# Reshaping a nanobody interface on trigger factor

The starting design was a 116-residue nanobody directed at the FKBP-type PPIase domain of trigger factor from Frankia alni.

Target sequence: GDFVSLDLSAQADGKPIEGAEATGLSYEVGSGNLIEGLDEAIVGAADGESRTFTTELLAGDQAGQQAEVTATVRGVKEKELP

Starting nanobody: EVQLVESGGGLVQAGGSLGLSCSASGLTDDHYEYGWYRQAPGKQREFVARIFLVLDVRYADTVKGRFTISRDNAKNTVYLQMNSLKPEDTAVYYCSSTDSHGNPYWGQGTLVTVSS

Predicted starting complex, target first:
């Protein structure tokens, strides 16, 4: 899959979850290795587009609770050769 | 320079518990993923656990239910709590992290010995 740069954030009950933010994260679309639901949510997203999905938290003080994750695509890049 | 330093290793009897920690320093960008790997004598290094942000954890099947990974972002520290230890858990345990560009970093390891 293609690589994208993602910004991630998460909320529970409309409040930001501390420690659930990432900026400029390089991610290979389709890898399935970060969080459940991410690949489905970002399929077809354009540069600058945000997608939101719900997932169950598996870590942190609020593990076991549902969170709304927002992923913003900051750039779509094909896998580049050196 | 990024450095990962493990501590908490030692000798423990089977059925016992041990907590490992890993302190990260020298970070030049955010590291969103931390993990633990182990290498027993004569074997290849194998995955134990990883944590991504405060969102997701994953474990090797051989440790599920016995080991717990956690992190403290304020201290740039990741932990591995090991319960119900078995002699086959004997290994050097390595901390790892991945920066935002996908580059991996490794600690030097801490030895855990589980005696029967």
């Amino acid at each position: 899959g293609d690589f994208v740069s993602l910004d991630l954030s998460a909320q529970a009950d409309g409040k930001p979850i501390e420690g659930a933010e990432a900026t400029g994260l390089s991610y290979e679309v389709g890898s399935g290795n970060l969080i459940e639901g991410l690949d489905e949510a970002i399929v077809g997203a354009a540069d600058g587009e945000s997608r939101t999905f719900t997932t169950e938290l598996l870590a942190g003080d609020q593990a076991g609770q549902q969170a709304e994750v927002t992923a913003t695509v900051r750039g779509v890049k094909e896998k580049e050769l050196p | 320079e990024v450095q990962l330093v493990e501590s908490g290793g030692g000798l423990v009897q089977a059925g016992g518990s041990l907590g490992l920690s890993c302190s990260a320093s020298g970070l030049t960008d955010d590291h969103y993923e931390y993990g633990w790997y182990r290498q027993a004598p004569g074997k290849q290094r194998e995955f134990v656990a990883r944590i991504f942000l405060v969102l997701d954890v994953r474990y090797a099947d051989t440790v599920k239910g016995r080991f717990t990974i956690s992190r403290d972002n304020a201290k740039n520290t990741v932990y591995l709590q090991m319960n119900s230890l078995k002699p086959e858990d004997t290994a050097v345990y390595y901390c790892s992290s991945t920066d935002s560009h996908g580059n991996p970093y490794w600690g030097q390891g801490t030895l855990v010995t589980v005696s029967s």

Most contacts came from the binder's CDR2 loop, which lay across a hydrophobic patch formed by target Leu8, Leu25, Leu34 and Ile35 and reached the target loops around Ala20 and Leu58. CDR1 and CDR3 met the stretch from target Ala22 to Ser26. Residues are numbered sequentially along each chain, without an antibody numbering scheme. All structures and binding effects described here were computed, and none was measured.

Each variant was built on the working design, the best found up to that point, and compared with it.

## CDR2 across the target surface

The first variant put leucine in place of Phe52, which contacted the whole hydrophobic patch, and aspartate in place of Leu55, which touched target Ala20 and Ile35. Predicted affinity fell, and no reliable binding arrangement emerged. Lost ring surface or a charge among nonpolar groups could each explain this.

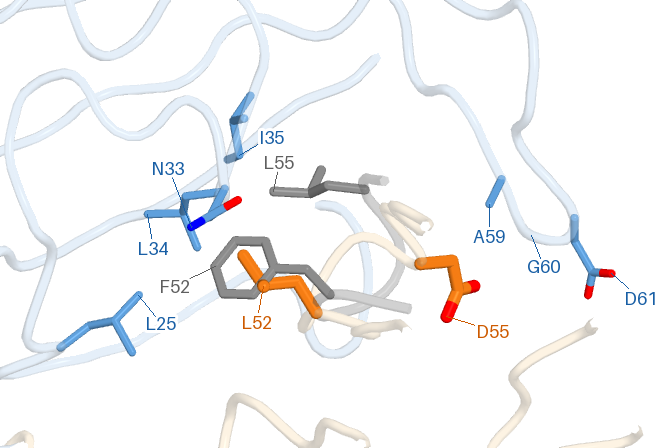
Leucine at binder position 52 and aspartate at 55 near target Leu25, Leu34 and Ile35, with old side chains gray, new ones orange and target residues blue. Each close-up shows one of several predicted models, with close polar atoms joined by dashes; the text goes by what most predictions agree on, which may be fewer bonds.

Next came aspartate in place of Val54, tryptophan in place of Val57 and histidine in place of Arg58. The old residues had touched, respectively, target Gly19 and Ala20, Leu58 and Ala59, and Gly32 and Asn33. This variant ranked lower and could not be placed with confidence. With charge and size altered at several sites, the cause stayed unclear.

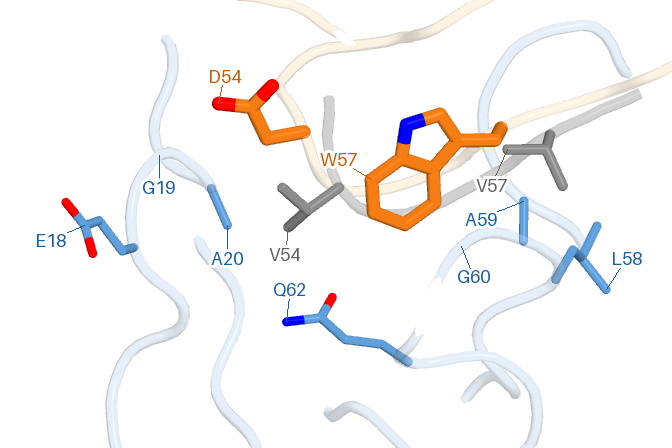
Aspartate at binder position 54 and tryptophan at 57 near target Gly19, Ala20, Leu58 and Ala59.

Valine in place of Ile51, a neighbor of target Ala59, was paired with proline in place of Phe52 on the patch. The pair was predicted to diminish binding, leaving the complex uncertain. Proline has little reach and constrains the backbone, making it the likelier culprit.

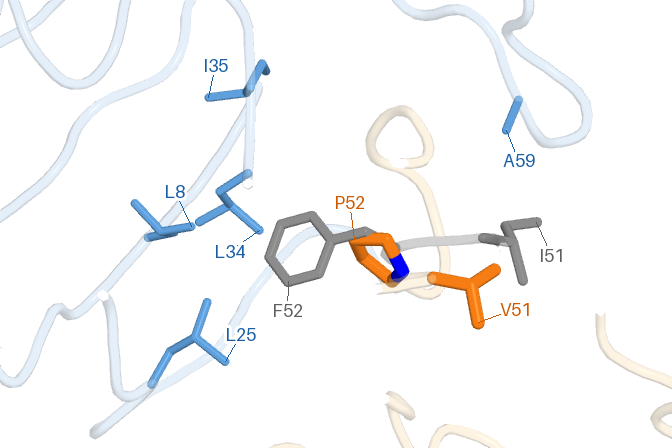
Valine at binder position 51 and proline at 52 with target Leu8, Leu25, Leu34, Ile35 and Ala59.

Aspartate in place of Leu53 altered a side chain resting against target Ala20 and Glu21. It scored below the working design, with no dependable fit. A carboxylate probably suited neither the alanine's methyl group nor the nearby glutamate's negative charge.

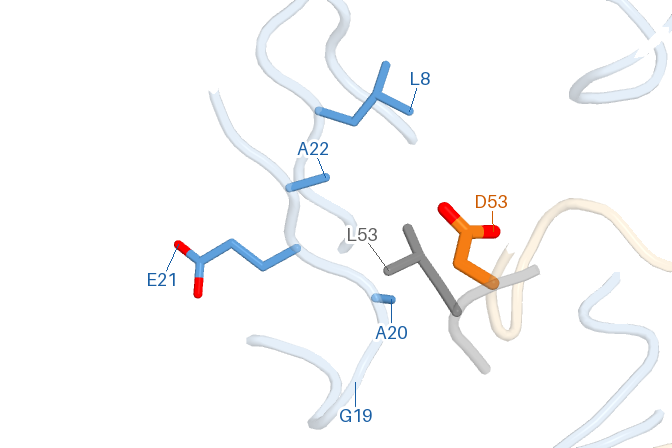
Aspartate at binder position 53 beside target Ala20 and Glu21.

## The patch around target Leu8 and Ile35

Another variant placed tryptophan in place of Phe52 on the patch, and phenylalanine in place of Leu55, next to target Ala20 and Ile35. Predicted affinity was essentially unchanged, so the working design was retained. Trp52 kept the patch contacts, while Phe55 reached further, to target Thr55, Leu57 and Val69. Binder Val54 gained backbone hydrogen bonds to target Leu58 and Ala59, but binder Leu53 lost its packing and Arg58 its bond to target Gly32. Larger rings apparently fitted, with gains and losses perhaps cancelling.

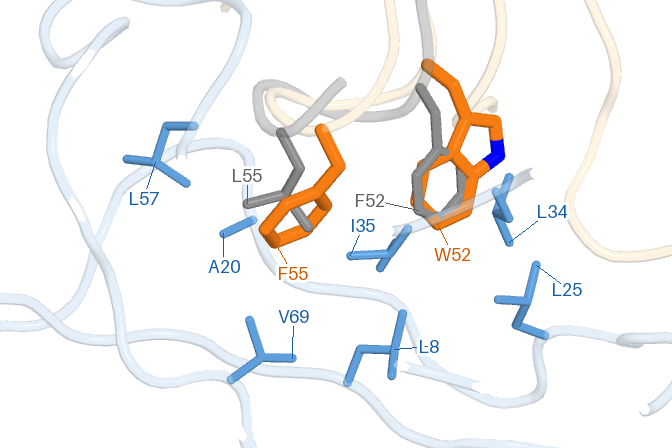
Tryptophan at binder position 52 and phenylalanine at 55 among target Leu8, Leu25, Ile35, Leu57 and Val69.

Arginine in place of Phe52 was then tried alone, replacing the ring that lay on the patch. This change was expected to reduce affinity, and it yielded no trustworthy model of the complex. Leucines and isoleucine offer nothing to compensate a buried charge, which was the likely problem.

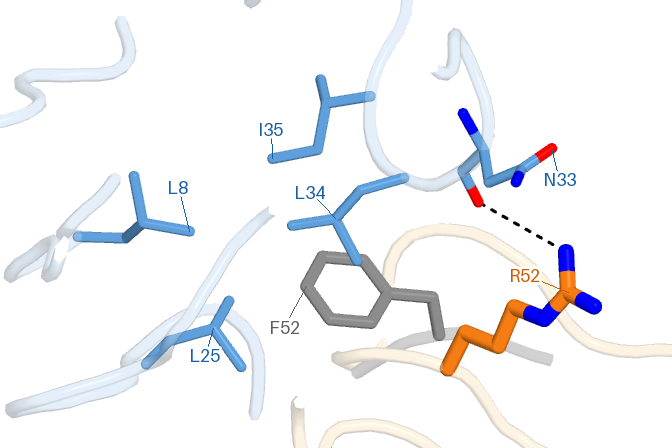
Arginine at binder position 52 facing target Leu8, Leu25, Leu34 and Ile35.

Tyrosine in place of Phe52, on the same patch, came with proline in place of Asp56, which touched target Ile35. The variant ranked lower, and its position on the target was unresolved. The added hydroxyl may have lacked a partner, or proline may have distorted the loop.

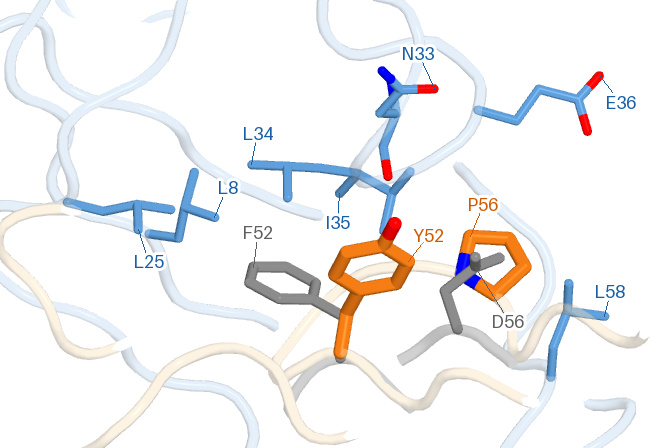
Tyrosine at binder position 52 and proline at 56 near target Leu34 and Ile35, overlaid on the earlier design's pose.

Tyrosine in place of Phe52 appeared again, now with isoleucine in place of Val54 and serine in place of Leu55. Together the old residues had covered the patch and target Gly19 and Ala20. Predicted affinity dropped, with no convincing binding mode. Tyrosine was common to this variant and the previous one, but serine also removed hydrophobic surface, so the blame could not be assigned.

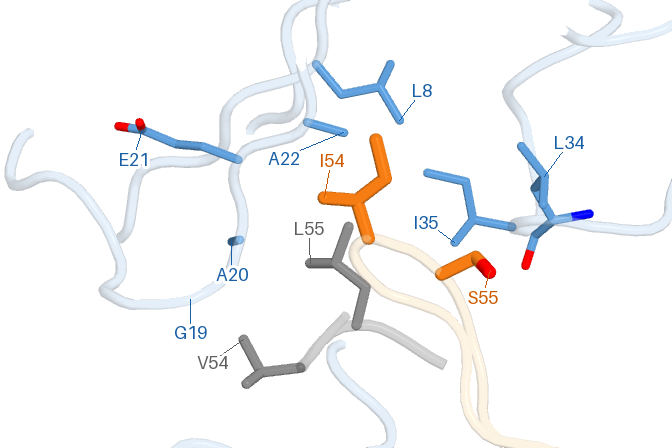
Isoleucine at binder position 54 and serine at 55 near target Gly19, Ala20 and Ile35, overlaid on the earlier design's pose.

## Between target Ala20 and Leu58

Tyrosine in place of Leu53 introduced a ring where leucine had met target Ala20 and Glu21. It was predicted to diminish binding, and no firm placement was found. Taken with the aspartate result, this suggested a preference for a moderately sized aliphatic side chain.

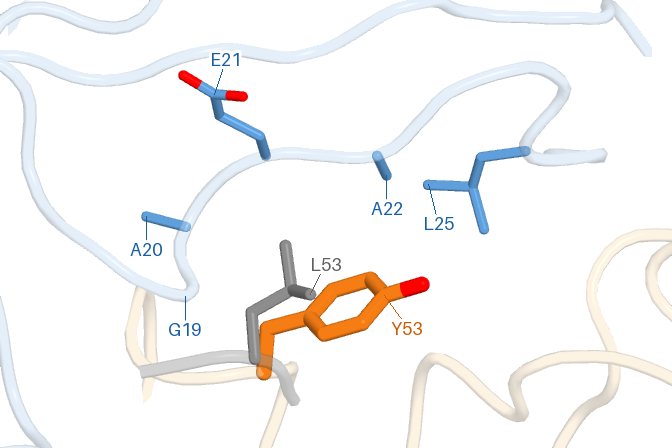
Tyrosine at binder position 53 beside target Ala20, Glu21 and Ala22.

The next variant combined isoleucine in place of Leu53, tyrosine in place of Leu55 and leucine in place of Val57. The old side chains had touched target Ala20 and Glu21, Ala20 and Ile35, and Leu58 and Ala59, respectively. Predicted affinity rose, and this became the working design.

Tyr55 contacted target Leu8, Ala10, Ala20, Ile35, Leu57 and Val69 and hydrogen-bonded to the Ala20 backbone. Ile53 kept only Ala20, and binder Leu57 kept valine's partners. Val54 traded its backbone bond with target Gly19 for bonds with Leu58 and Ala59. Tyrosine plausibly contributed most, filling a nonpolar pocket while satisfying a polar group, although it was never tested alone.

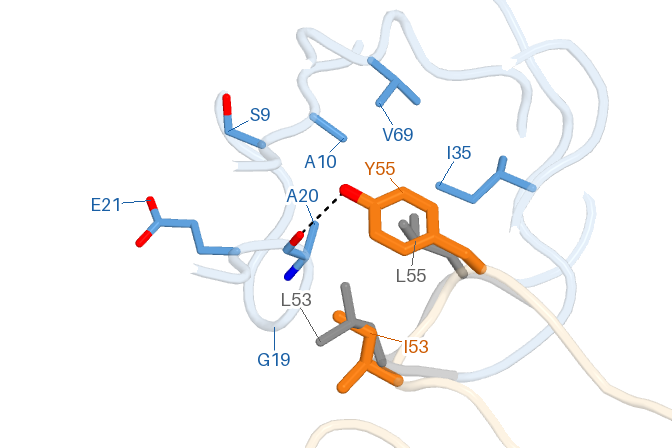
Isoleucine at binder position 53 and tyrosine at 55 with target Ala10, Ala20, Ile35 and Val69.

## The pocket and its flanks

Leucine in place of Ile51, glycine in place of Asp56 and arginine in place of His101 followed. Ile51 had rested on target Ala59, whereas Asp56 only grazed target Asn33, Leu34 and Leu58, and His101 grazed Ser26. The variant scored far below the working design and had no well-defined complex. Such sparse contacts did not explain the drop, though glycine may have loosened CDR2.

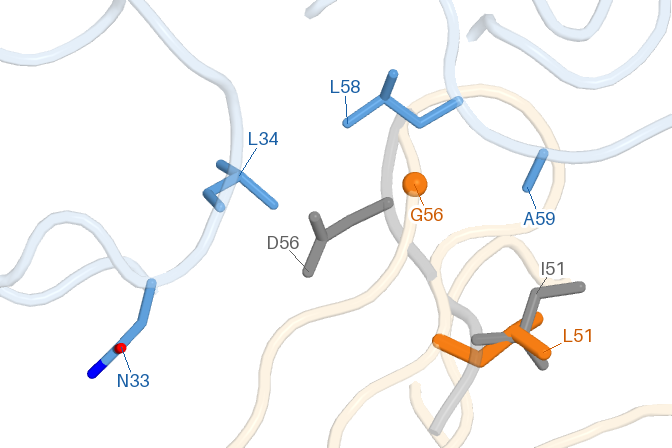
Leucine at binder position 51 and glycine at 56 near target Asn33, Leu34, Leu58 and Ala59.

Phenylalanine in place of Tyr55 removed the hydroxyl from the pocket, while proline in place of binder Leu57 altered the contact with target Leu58 and Ala59. The combination was expected to reduce affinity sharply, and its placement was unreliable. Phenylalanine had been accommodated in an earlier variant, casting suspicion on proline, but losing the hydrogen bond to Ala20 may also have mattered.

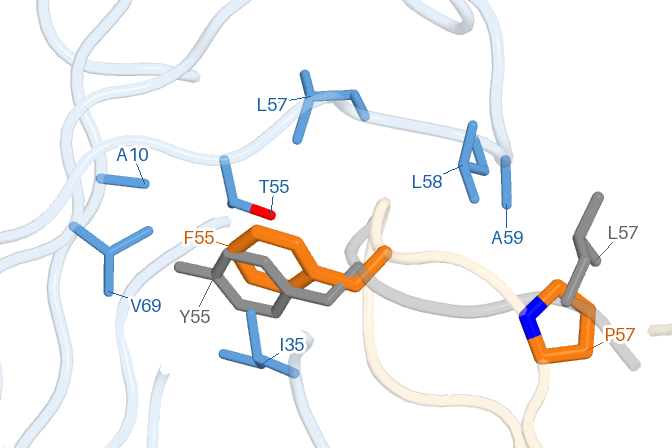
Phenylalanine at binder position 55 and proline at 57 near target Ala10, Ile35, Leu58 and Ala59.

Isoleucine in place of Glu33, a CDR1 residue without a consistent target contact, was paired with threonine in place of binder Leu57, which lay against target Leu58 and Ala59. This pair was predicted to boost binding and was carried forward. Ile33 touched target Leu34, Thr57 only brushed leucine's former partners, and Tyr55 gained a backbone hydrogen bond to target Leu58. Removing a charge beside the patch may have helped, as may a resettling of CDR2.

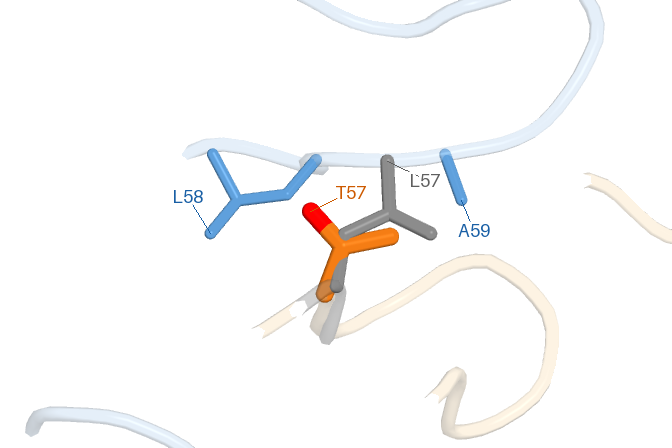
Threonine at binder position 57 next to target Leu58 and Ala59.

Then came tyrosine in place of Val54, tryptophan in place of Tyr55 and glutamine in place of Gly102. Val54 had lain against target Gly19 and Ala20, Tyr55 had filled the pocket, and Gly102 had skimmed target Ser26. Predicted affinity fell steeply, without a credible bound arrangement. Two adjacent enlargements may have crowded the loop and disrupted its backbone hydrogen bonds.

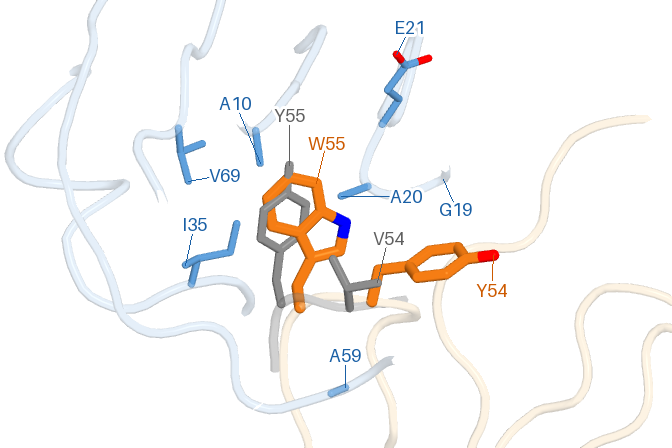
Tyrosine at binder position 54 and tryptophan at 55 near target Ala10, Gly19, Ala20 and Val69.

## Along target Ala20 to Ser26

Arginine in place of Tyr32 accompanied valine in place of Ile53 and serine in place of Gly102. Tyr32 had contacted target Ala22 and hydrogen-bonded to the Thr23 backbone, Ile53 had touched Ala20, and Gly102 had grazed Ser26. The variant ranked much lower. Arg32 bonded to the target Glu21 backbone instead, and Val53 and Ser102 made only glancing contacts. Val54 also lost its packing with target Gly19, and Tyr55 with Leu8. A general loosening of the fit seemed the likely cause.

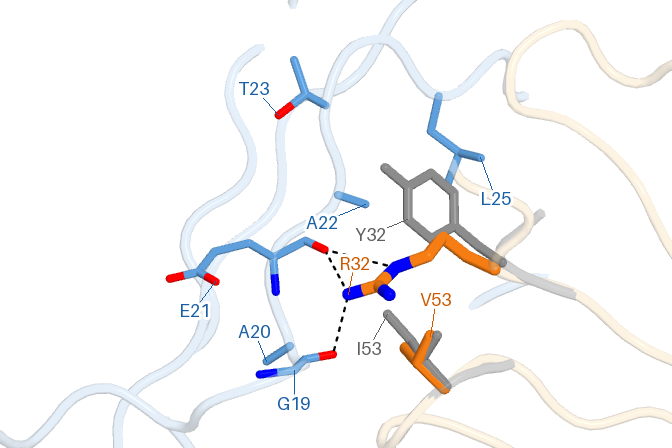
Arginine at binder position 32 and valine at 53 along target Ala20, Glu21, Ala22 and Thr23.

Arginine in place of Ser100 changed a CDR3 residue that formed a backbone-to-backbone hydrogen bond with target Ser26. It scored above the working design and was kept. Arg100 preserved that bond, lay along target Gly24 and Leu25, and hydrogen-bonded to the Thr23 backbone, while binder Tyr32 gained contact with Leu25. The long side chain probably helped by covering the strand and reaching a backbone partner.

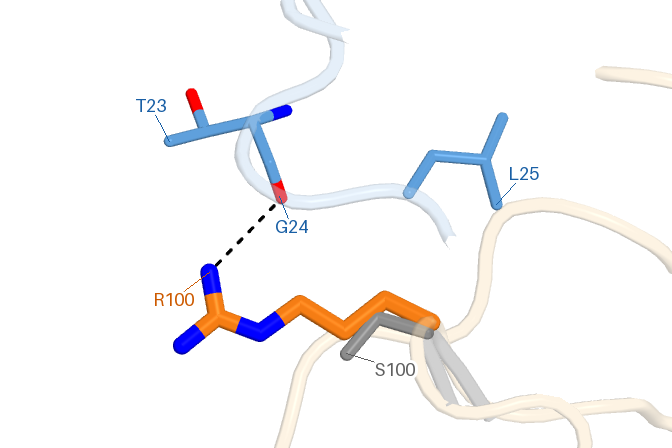
Arginine at binder position 100 alongside target Thr23, Gly24 and Leu25.

## The resulting complex

That variant was the best overall, ranking far higher than the start with a confidently modelled interface. It differed from the start by Ile33, Ile53, Tyr55, Thr57 and Arg100, although Ile33 and Thr57 were not among its clear contacts.

Final nanobody: EVQLVESGGGLVQAGGSLGLSCSASGLTDDHYIYGWYRQAPGKQREFVARIFIVYDTRYADTVKGRFTISRDNAKNTVYLQMNSLKPEDTAVYYCSSTDRHGNPYWGQGTLVTVSS

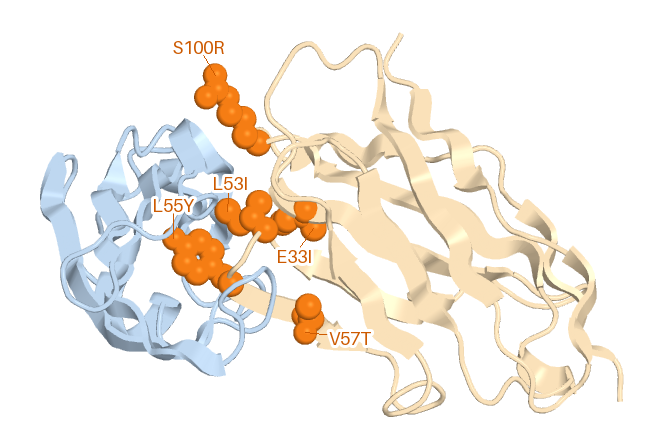
The whole final complex, with the target pale blue, the binder pale orange and side chains that differ from the start as orange spheres.

## What this target wants from a binder

The predictions favored two aromatic anchors in CDR2: phenylalanine at 52 on the Leu8, Leu25, Leu34 and Ile35 patch, and tyrosine at 55 in the pocket lined by target Ala10, Ala20, Leu57 and Val69. Between them, they favored leucine or isoleucine at 53 and a compact valine at 54.

Around this core, the favored design hydrogen-bonded to the target's backbone through binder Tyr32, Arg50, Val54, Tyr55, Arg58 and Arg100. Arginine at 100 was the only gain traced to a single change. Isoleucine at 33 and threonine at 57 were supported only as a pair.

The clearest things to avoid were arginine at 52 and aspartate or tyrosine at 53, each predicted to diminish binding on its own. Proline or glycine within CDR2, small polar residues at 55, and the loss of Tyr32 also accompanied lower predicted affinity, though always alongside other changes.